Fitting a nanobody to a glutaredoxin family protein

How can one binder satisfy charged side chains, nonpolar patches and exposed backbone all at once? That is the problem posed by this site on a glutaredoxin family protein from Acidobacteriota, where helices, strands and loops lie side by side. All structures and binding outcomes here are computed by a model, and none is measured.

The target sequence is: MKRGTRAPGAGADNLKLTTKPHVIFYTKPGCHLCEDARREIERAGCPGQFTFEEVNILSDPELQRRYGVDIPVVLINGTHAFKHQLTSKDFRRAIRRFS

The starting nanobody is: QVQLVESGGGLVQAGGSLRLSCAASGRTFHLLFMGWYRQAPGKQRELVAAIDRGGNTAYGDFVKGRFTISRGNAKNTVYLQMNSLSVEDTAVYYCAAAYVAREGAGFDSEEGYDYWGQGTQVTVSS

Folding the sequences together gives this model.
């Protein structure tokens, strides 16, 4: 049952700590598209502008079920940012939007 | 499965403080974000605070700087420090956690959460 939920922000504006965008990259061994996406992230020229966590979906059956046909999947601050593929330009733009 | 257990609720005088804790157990390797919601009698359940793995936070508008959420990522625990409590803060407070992101719903939406605790009562007397 869905209810209107208050938008984030008001209390956060008064107490918000400055943090970098947190990137989670879902992948698995042998995923060719995932290798391409990793390369695009590395080439985006954003070192130090985000924190990064790489997750092998084979480590967890729930992640395999949820993301197995969609990888590579990229979340930024817990929000879906990319799936299947991405470019360095689009990644850089996304990091700026979340910064 | 993930189980969430809240603690720290109770009765407090207006102007006082409480600290809520919530511990997650079970399959917790990749808990994405955790948060607190509350529901007063006759009201909709509403976001109090949420925090992601990177330390980014969100607060309900009514918090007005009085509450602080924090998280021990390695321990899968979330805390809510509540200061300057008033009668309007009386509610059942629920811990919530998300294991994976849901399309179309973020940590500020009930639909974004997979697991919920049983709730802990906070009662503020004047």
């Amino acid at each position: 049952m869905k209810r209107g939920t208050r938008a984030p922000g008001a209390g956060a504006d008064n107490l918000k700590l400055t943090t970098k965008p947190h990137v989670i990259f879902y992948t698995k061994p042998g995923c060719h598209l995932c290798e391409d996406a990793r390369r695009e992230i590395e080439r985006a020229g954003c070192p130090g502008q985000f924190t990064f966590e790489e997750v092998n979906i084979l480590s967890d059956p729930e992640l395999q079920r949820r993301y197995g046909v969609d990888i590579p999947v990229v979340l930024i601050n817990g929000t879906h940012a990319f799936k299947h593929q991405l470019t360095s330009k689009d990644f850089r733009r996304a990091i700026r939007r979340f910064s | 499965q993930v189980q969430l257990v809240e603690s720290g609720g109770g009765l407090v005088q207006a102007g006082g403080s409480l600290r809520l804790s919530c511990a997650a157990s079970g399959r917790t390797f990749h808990l994405l974000f955790m948060g607190w919601y509350r529901q007063a009698p006759g009201k909709q359940r509403e976001l109090v605070a949420a925090i992601d793995r990177g330390g980014n936070t969100a607060y309900g508008d009514f918090v007005k700087g009085r509450f602080t959420i924090s998280r021990g990522n390695a321990k899968n625990t979330v805390y809510l420090q509540m200061n300057s409590l008033s009668v309007e803060d009386t509610a059942v407070y629920y811990c919530a956690a998300a294991y994976v992101a849901r399309e179309g719903a973020g940590f500020d939406s009930e639909e974004g959460y997979d697991y919920w605790g049983q709730g802990t009562q906070v009662t503020v007397s004047s």

Numbering runs sequentially along each chain and follows no antibody scheme. Residues belong to the binder unless identified as the target's.

What does G54K+A58D+Y59Q+R102D do to the starting design? In CDR2, Gly54 grazes target His22, Ala58 has no stable partner, and Tyr59 brushes target Ala7, Pro8 and Ala10. In CDR3, Arg102 sits near the like-charged target Arg66. Computed binding goes down sharply, and the start remains the running best. The model cannot place this variant reliably, so no single edit can be blamed.

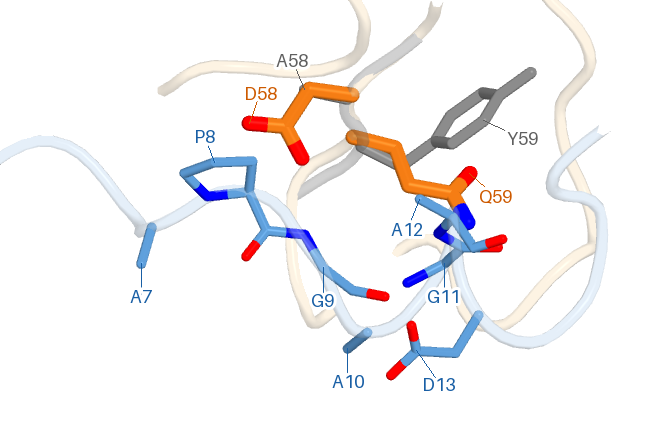
A58D+Y59Q is laid onto the earlier pose beside target Ala7 to Asp13, with old side chains gray, new ones orange and target residues blue. Each close-up shows one of several predicted models, with close polar atoms joined by dashes; the discussion ignores those that don't recur across predictions.

What happens with D114E? Asp114, in CDR3, makes no lasting contact with the target. The variant outperforms in silico and becomes the running best. The pose shifts, Glu114 forms a salt bridge with target Arg66, and Glu103 gains one with target Lys83, although Ala101 loses its backbone hydrogen bond to target Arg66. The extra methylene probably brings the negative charge within reach of its partner.

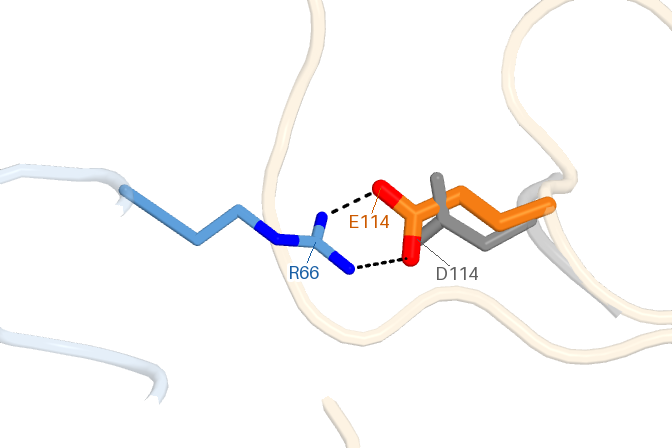
D114E is shown with target Arg66, the old binder laid onto the new pose.

How does the neighboring edit Y115A fare? Tyr115 only skims target Glu62 and Arg66. The edit is predicted to be helpful and is carried forward. Ala115 has no steady partner, but the binder moves: His30 gains packing against target Tyr26 and Phe33 against target Gly78, while Tyr99 lets go of target Asp60. Removing a bulky, little-used ring may let the other loops settle better.

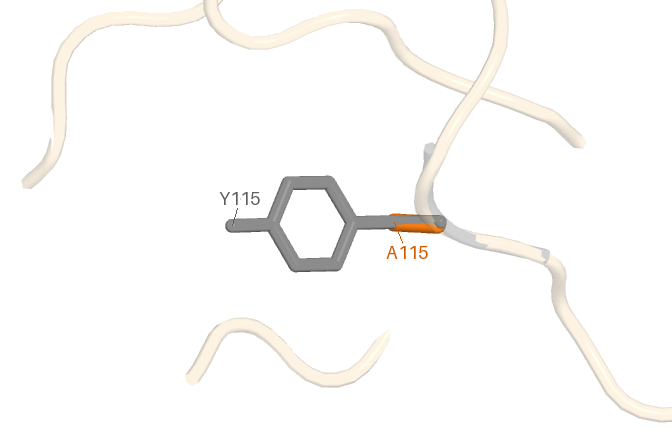
Y115A is shown with the old binder laid onto the new pose and no target residue close enough to draw.

What comes of H30G+L32I+E114D+A115Y? In CDR1, His30 lies against target Tyr26, Val55 and Leu63, and Leu32 against target Leu75. Glu114 pairs with target Arg66, and Ala115 is free. The calculation strongly disfavors this variant. In a shifted pose, Ile32 still meets target Leu75, but Gly30, Asp114 and Tyr115 hold nothing steadily. Undoing both earlier gains while removing the histidine ring plausibly explains the drop.

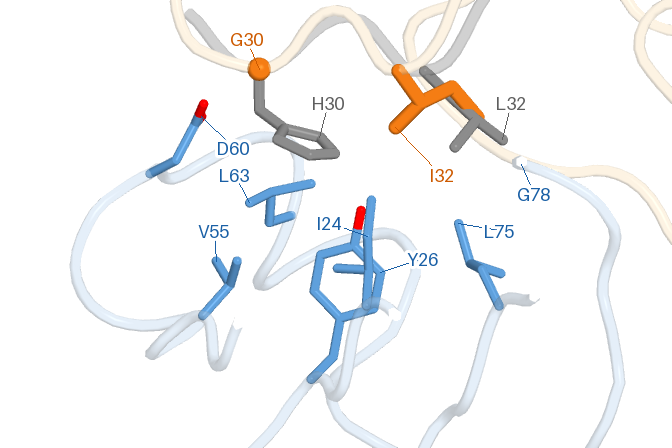
L32I+H30G is shown among target Tyr26, Val55, Asp60, Leu63, Leu75 and Gly78.

What about L32V+D52L+T57Y+D108Y? Leu32 rests on target Leu75, Asp52 grazes target Asn77, Thr57 bonds backbone to backbone with target Lys16, and Asp108 brushes target Pro8, Gly9 and Ala12. Computed binding goes up, and all four edits join the running best. Val32 keeps the old contact, and Leu52 meets target Leu15 and Asn77. Tyr57 retains the backbone bond and adds packing against target Lys16 and Thr18, while Tyr108 covers target Ala7 and Gly11. Larger, less polar side chains seem to suit this region, though no edit can be credited alone.

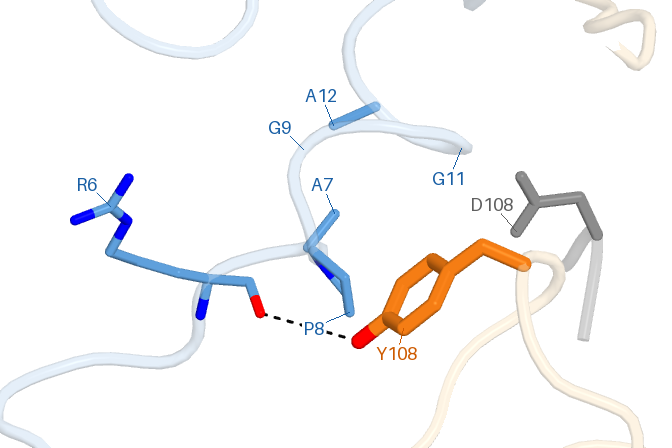
D108Y is shown beside target Ala7, Pro8, Gly9, Gly11 and Ala12.

How does H30V+V100I+A101Q+Y108N compare? His30 now touches target Asp60 and Leu63, Val100 target Arg66 and Tyr67, Ala101 target Tyr67 and Leu75, and Tyr108 target Ala7 and Gly11. The variant underperforms in silico and is dropped. The first three positions keep their partners, but Asn108 merely brushes target Asn14, and Tyr99 loses target Asp60. The missing aromatic packing may be part of the cost.

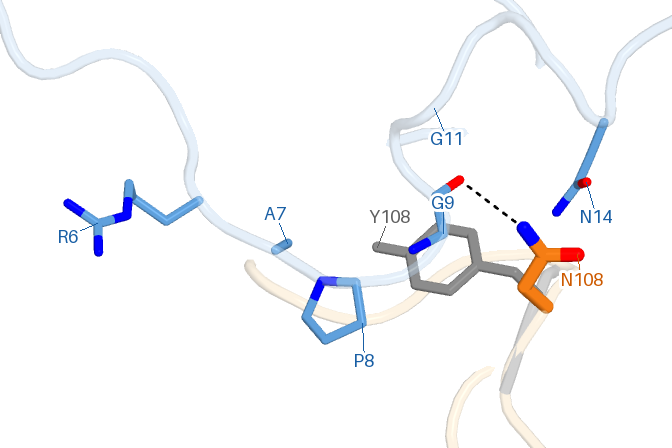
Y108N is shown near target Ala7, Gly11 and Asn14.

What does A101T do by itself? Ala101 sits against target Leu75, and its backbone hydrogen-bonds to target Tyr67. The edit is predicted to be harmful. Thr101 adds a hydrogen bond to that tyrosine but loses the leucine contact, and Arg27 and Tyr99 give up some packing. A polar, branched side chain apparently fits here less well than a methyl group, even with the added bond.

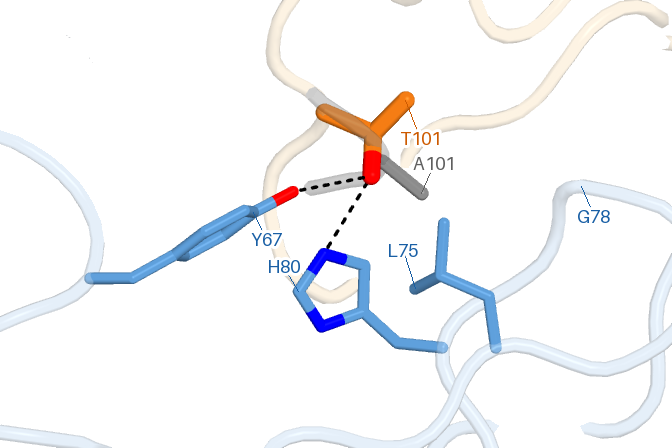
A101T is shown with target Tyr67, Leu75, Gly78 and His80.

What is the effect of F33W? Phe33, in CDR1, lies over target Gly78. Computed binding goes down. Trp33 covers the same glycine, but neighboring Val32 comes away from target Leu75. The larger ring may displace its neighbor without finding a new partner of its own.

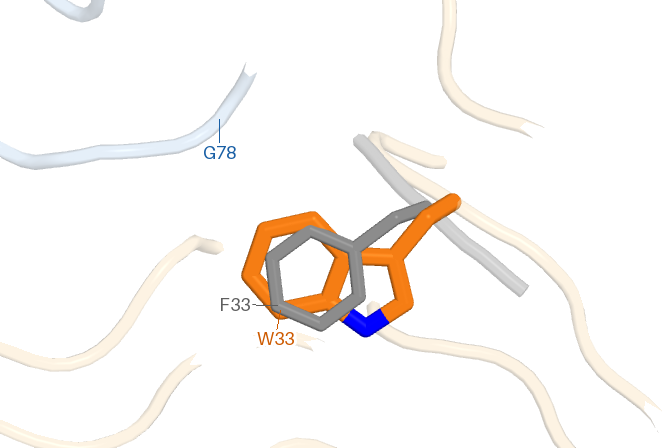
F33W is shown next to target Gly78.

And G55Y? The backbone of Gly55, in CDR2, hydrogen-bonds to target Thr18. This variant underperforms by a wide margin in silico. Tyr55 reaches target His22 and its backbone bond moves to target Thr19, while Leu52 loses target Leu15 and Val32 loses target Leu75. Glycine probably permits a close fit between loops that a large ring disturbs.

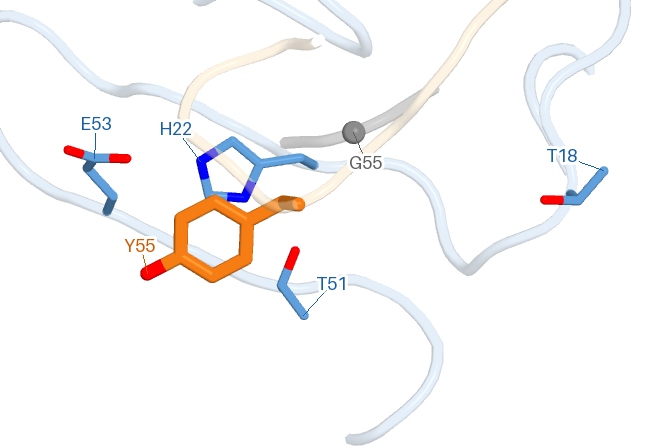
G55Y is shown with target Thr18, His22, Thr51 and Glu53.

What follows from adding a hydroxyl with F107Y? Phe107, in CDR3, leans on target Leu15. The edit is predicted to be harmless but brings no clear gain, so phenylalanine stays. Tyr107 exchanges that packing for a hydrogen bond to the backbone of target Gly11, seemingly an even trade.

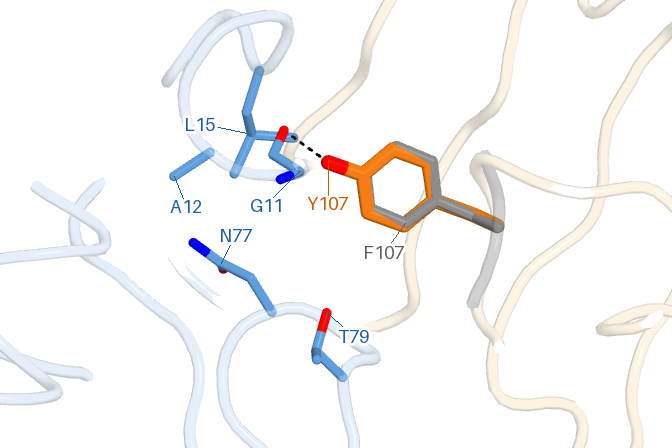
F107Y is shown near target Gly11, Leu15, Asn77 and Thr79.

Where does L52N+Y57F+F107M+Y108V lead? Leu52 touches target Leu15 and Asn77, Tyr57 target Lys16 and Thr18, Phe107 target Leu15, and Tyr108 target Ala7 and Gly11. Computed binding falls steeply. The pose shifts, Asn52 and Phe57 make only glancing contacts, and Met107 and Val108 make no stable ones. Even His30 and Val32 lose packing, which suggests that the edited group helps seat the whole binder.

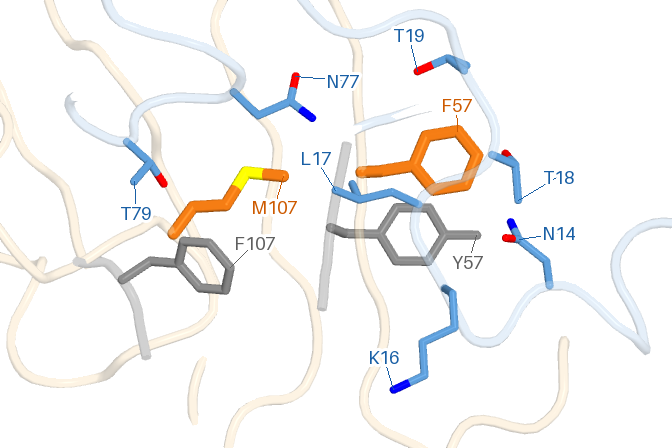
Y57F+F107M is shown with target Asn14, Lys16, Leu17, Thr18 and Asn77.

How does the design respond to V32Y? Val32 contacts Leu75 on a target strand. The edit is heavily disfavored by the calculation, which finds no dependable pose. Leucine, isoleucine and valine have all reached that target leucine, so tyrosine is probably too bulky for the space.

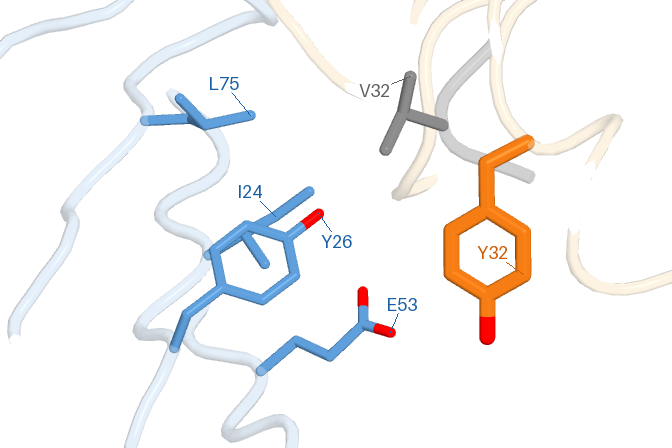
V32Y is shown with target Ile24, Tyr26, Glu53 and Leu75.

What does N56V change? Asn56, in CDR2, rests on target Leu17 and hydrogen-bonds to the backbone of target Thr18, Thr19 and Lys20, as well as to the side chains of target Thr18 and Asn77. The variant underperforms in silico. Val56 only skims the surface, and Gly55 loses its bond too. The likely reason is that an amide can both donate and accept hydrogen bonds, whereas valine's side chain does neither.

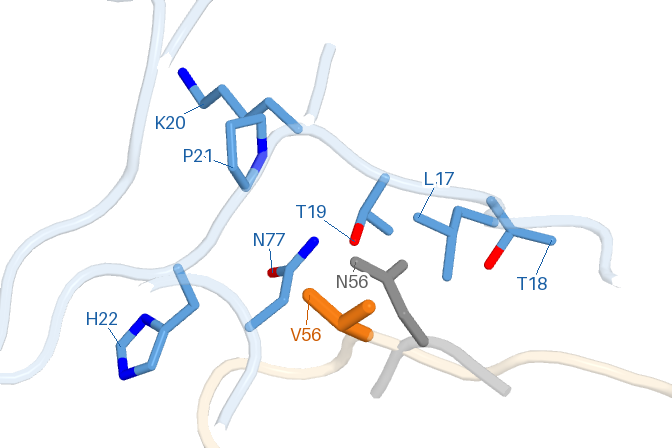
N56V is shown beside target Leu17 to His22 and Asn77.

How about G54N? Gly54 lightly touches target Thr19 and His22. The calculation disfavors the edit. Asn54 presses against target His22 and hydrogen-bonds to target Thr51, but nearby Leu52, Gly55 and Asn56 all lose contacts. As at position 55, making room for a side chain appears to cost the loop more than it gains.

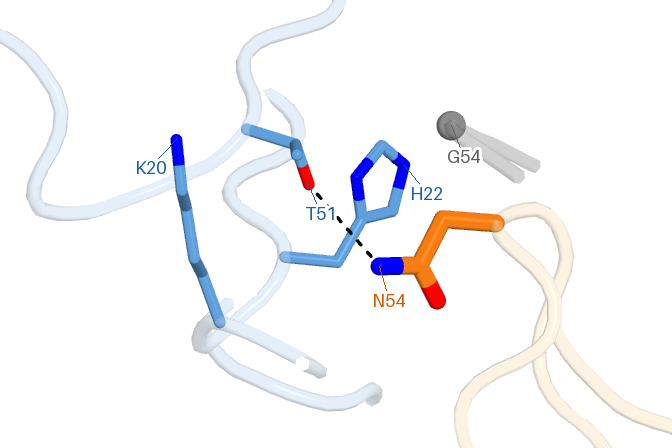
G54N is shown with target Lys20, His22 and Thr51.

What results from H30E+G54H+Y57L+A101S? His30 contacts target Asp60 and Leu63, Gly54 grazes target Thr19 and His22, Tyr57 lies along target Lys16 and Thr18, and Ala101 meets target Tyr67 and Leu75. The combination is predicted to be very harmful. No reliable pose emerges, so contacts cannot explain it, although repulsion between Glu30 and target Asp60 is one possibility.

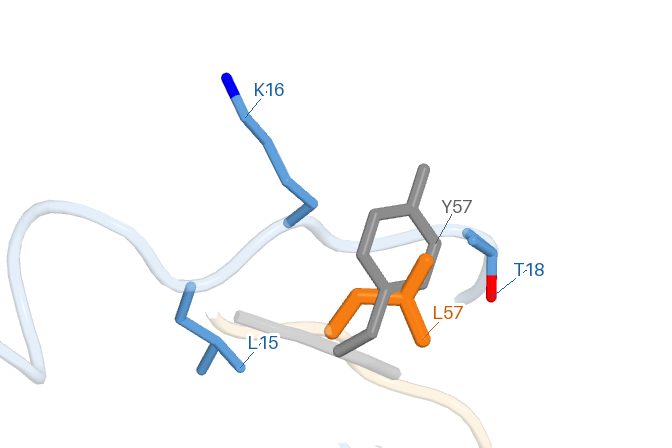
Y57L is laid onto the earlier pose beside target Leu15, Lys16 and Thr18.

What happens with Y59T? Tyr59 has only a faint contact with target Asn14. Computed binding is about unchanged, and the running best keeps its tyrosine. Thr59 touches the same residue just as lightly, suggesting that the ring contributes little at this edge.

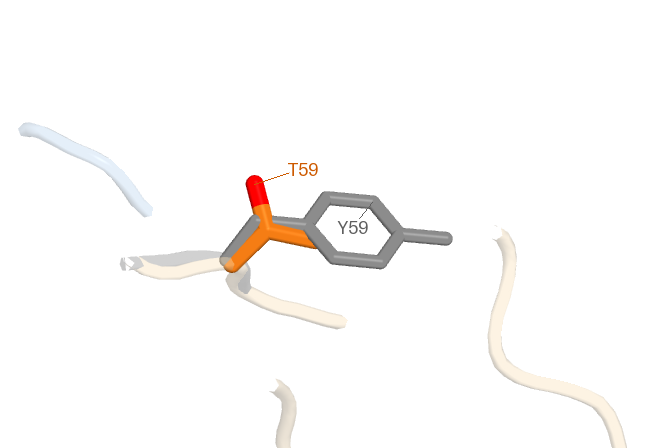
Y59T is shown with no target residue close enough to draw.

How does V100G fare? Val100 nestles against Arg66 and Tyr67 on a target helix. Computed binding drops. Gly100 hardly reaches either, and adjacent Tyr99 loses its hold on target Asp60 and Leu63. Valine probably supplies packing and also steadies this stretch of CDR3, which glycine would leave more flexible.

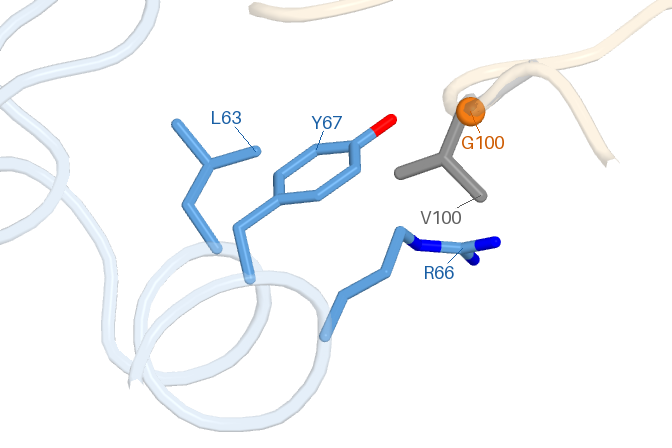
V100G is shown with target Leu63, Arg66 and Tyr67.

What does H30L do alone? His30 sits against target Asp60 and Leu63. The variant is disfavored by the calculation. Leu30 keeps both partners, yet Arg27 and Arg53 lose packing, and Tyr99 loses its hydrogen bond to target Asp60. The local contacts do not explain the result, though a flat, polar ring may suit this partly acidic patch better.

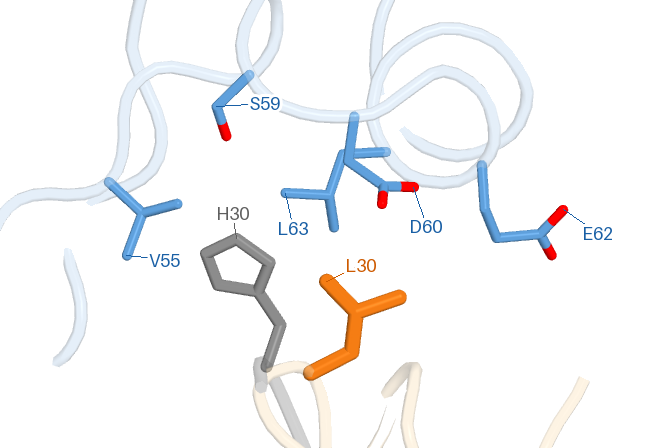
H30L is shown among target Val55, Ser59, Asp60, Glu62 and Leu63.

Which design is best overall? It carries L32V+D52L+T57Y+D108Y+D114E+Y115A and far outperforms the start in silico, with a confidently predicted interface.

Its sequence is: QVQLVESGGGLVQAGGSLRLSCAASGRTFHLVFMGWYRQAPGKQRELVAAILRGGNYAYGDFVKGRFTISRGNAKNTVYLQMNSLSVEDTAVYYCAAAYVAREGAGFYSEEGYEAWGQGTQVTVSS

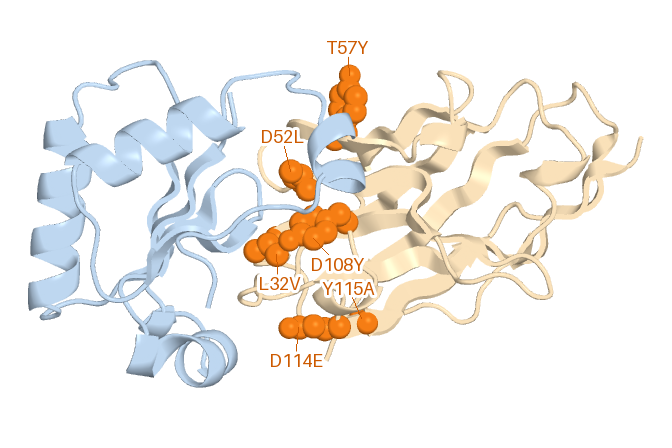
The whole final complex is shown with the target pale blue, the binder pale orange and side chains that differ from the start as orange spheres.

So what does this target want from a binder? The predictions favor opposite charges with enough reach: Glu114 for target Arg66, alongside Glu103 for target Lys83, Arg27 for target Asp60 and Arg53 for target Glu53. Along the target's N-terminal stretch, they favor the hydrophobic and aromatic group of Leu52, Tyr57, Phe107 and Tyr108, with the amide of Asn56 bonding to exposed backbone. Against target Leu75 they prefer compact nonpolar side chains, Val32 and Ala101, with Phe33 over nearby target Gly78. His30, Tyr99 and Val100 cover the target surface from Asp60 to Tyr67, and alanine is preferred to tyrosine at binder position 115.

The calculations tolerate threonine at binder position 59 and tyrosine at 107. They argue against larger residues in place of Gly54, Gly55 or Ala101, tyrosine at 32, tryptophan at 33, and giving up His30, the Asn56 amide or the Val100 side chain. On this surface, a new contact is often predicted to be worth less than the neighboring contacts it disturbs.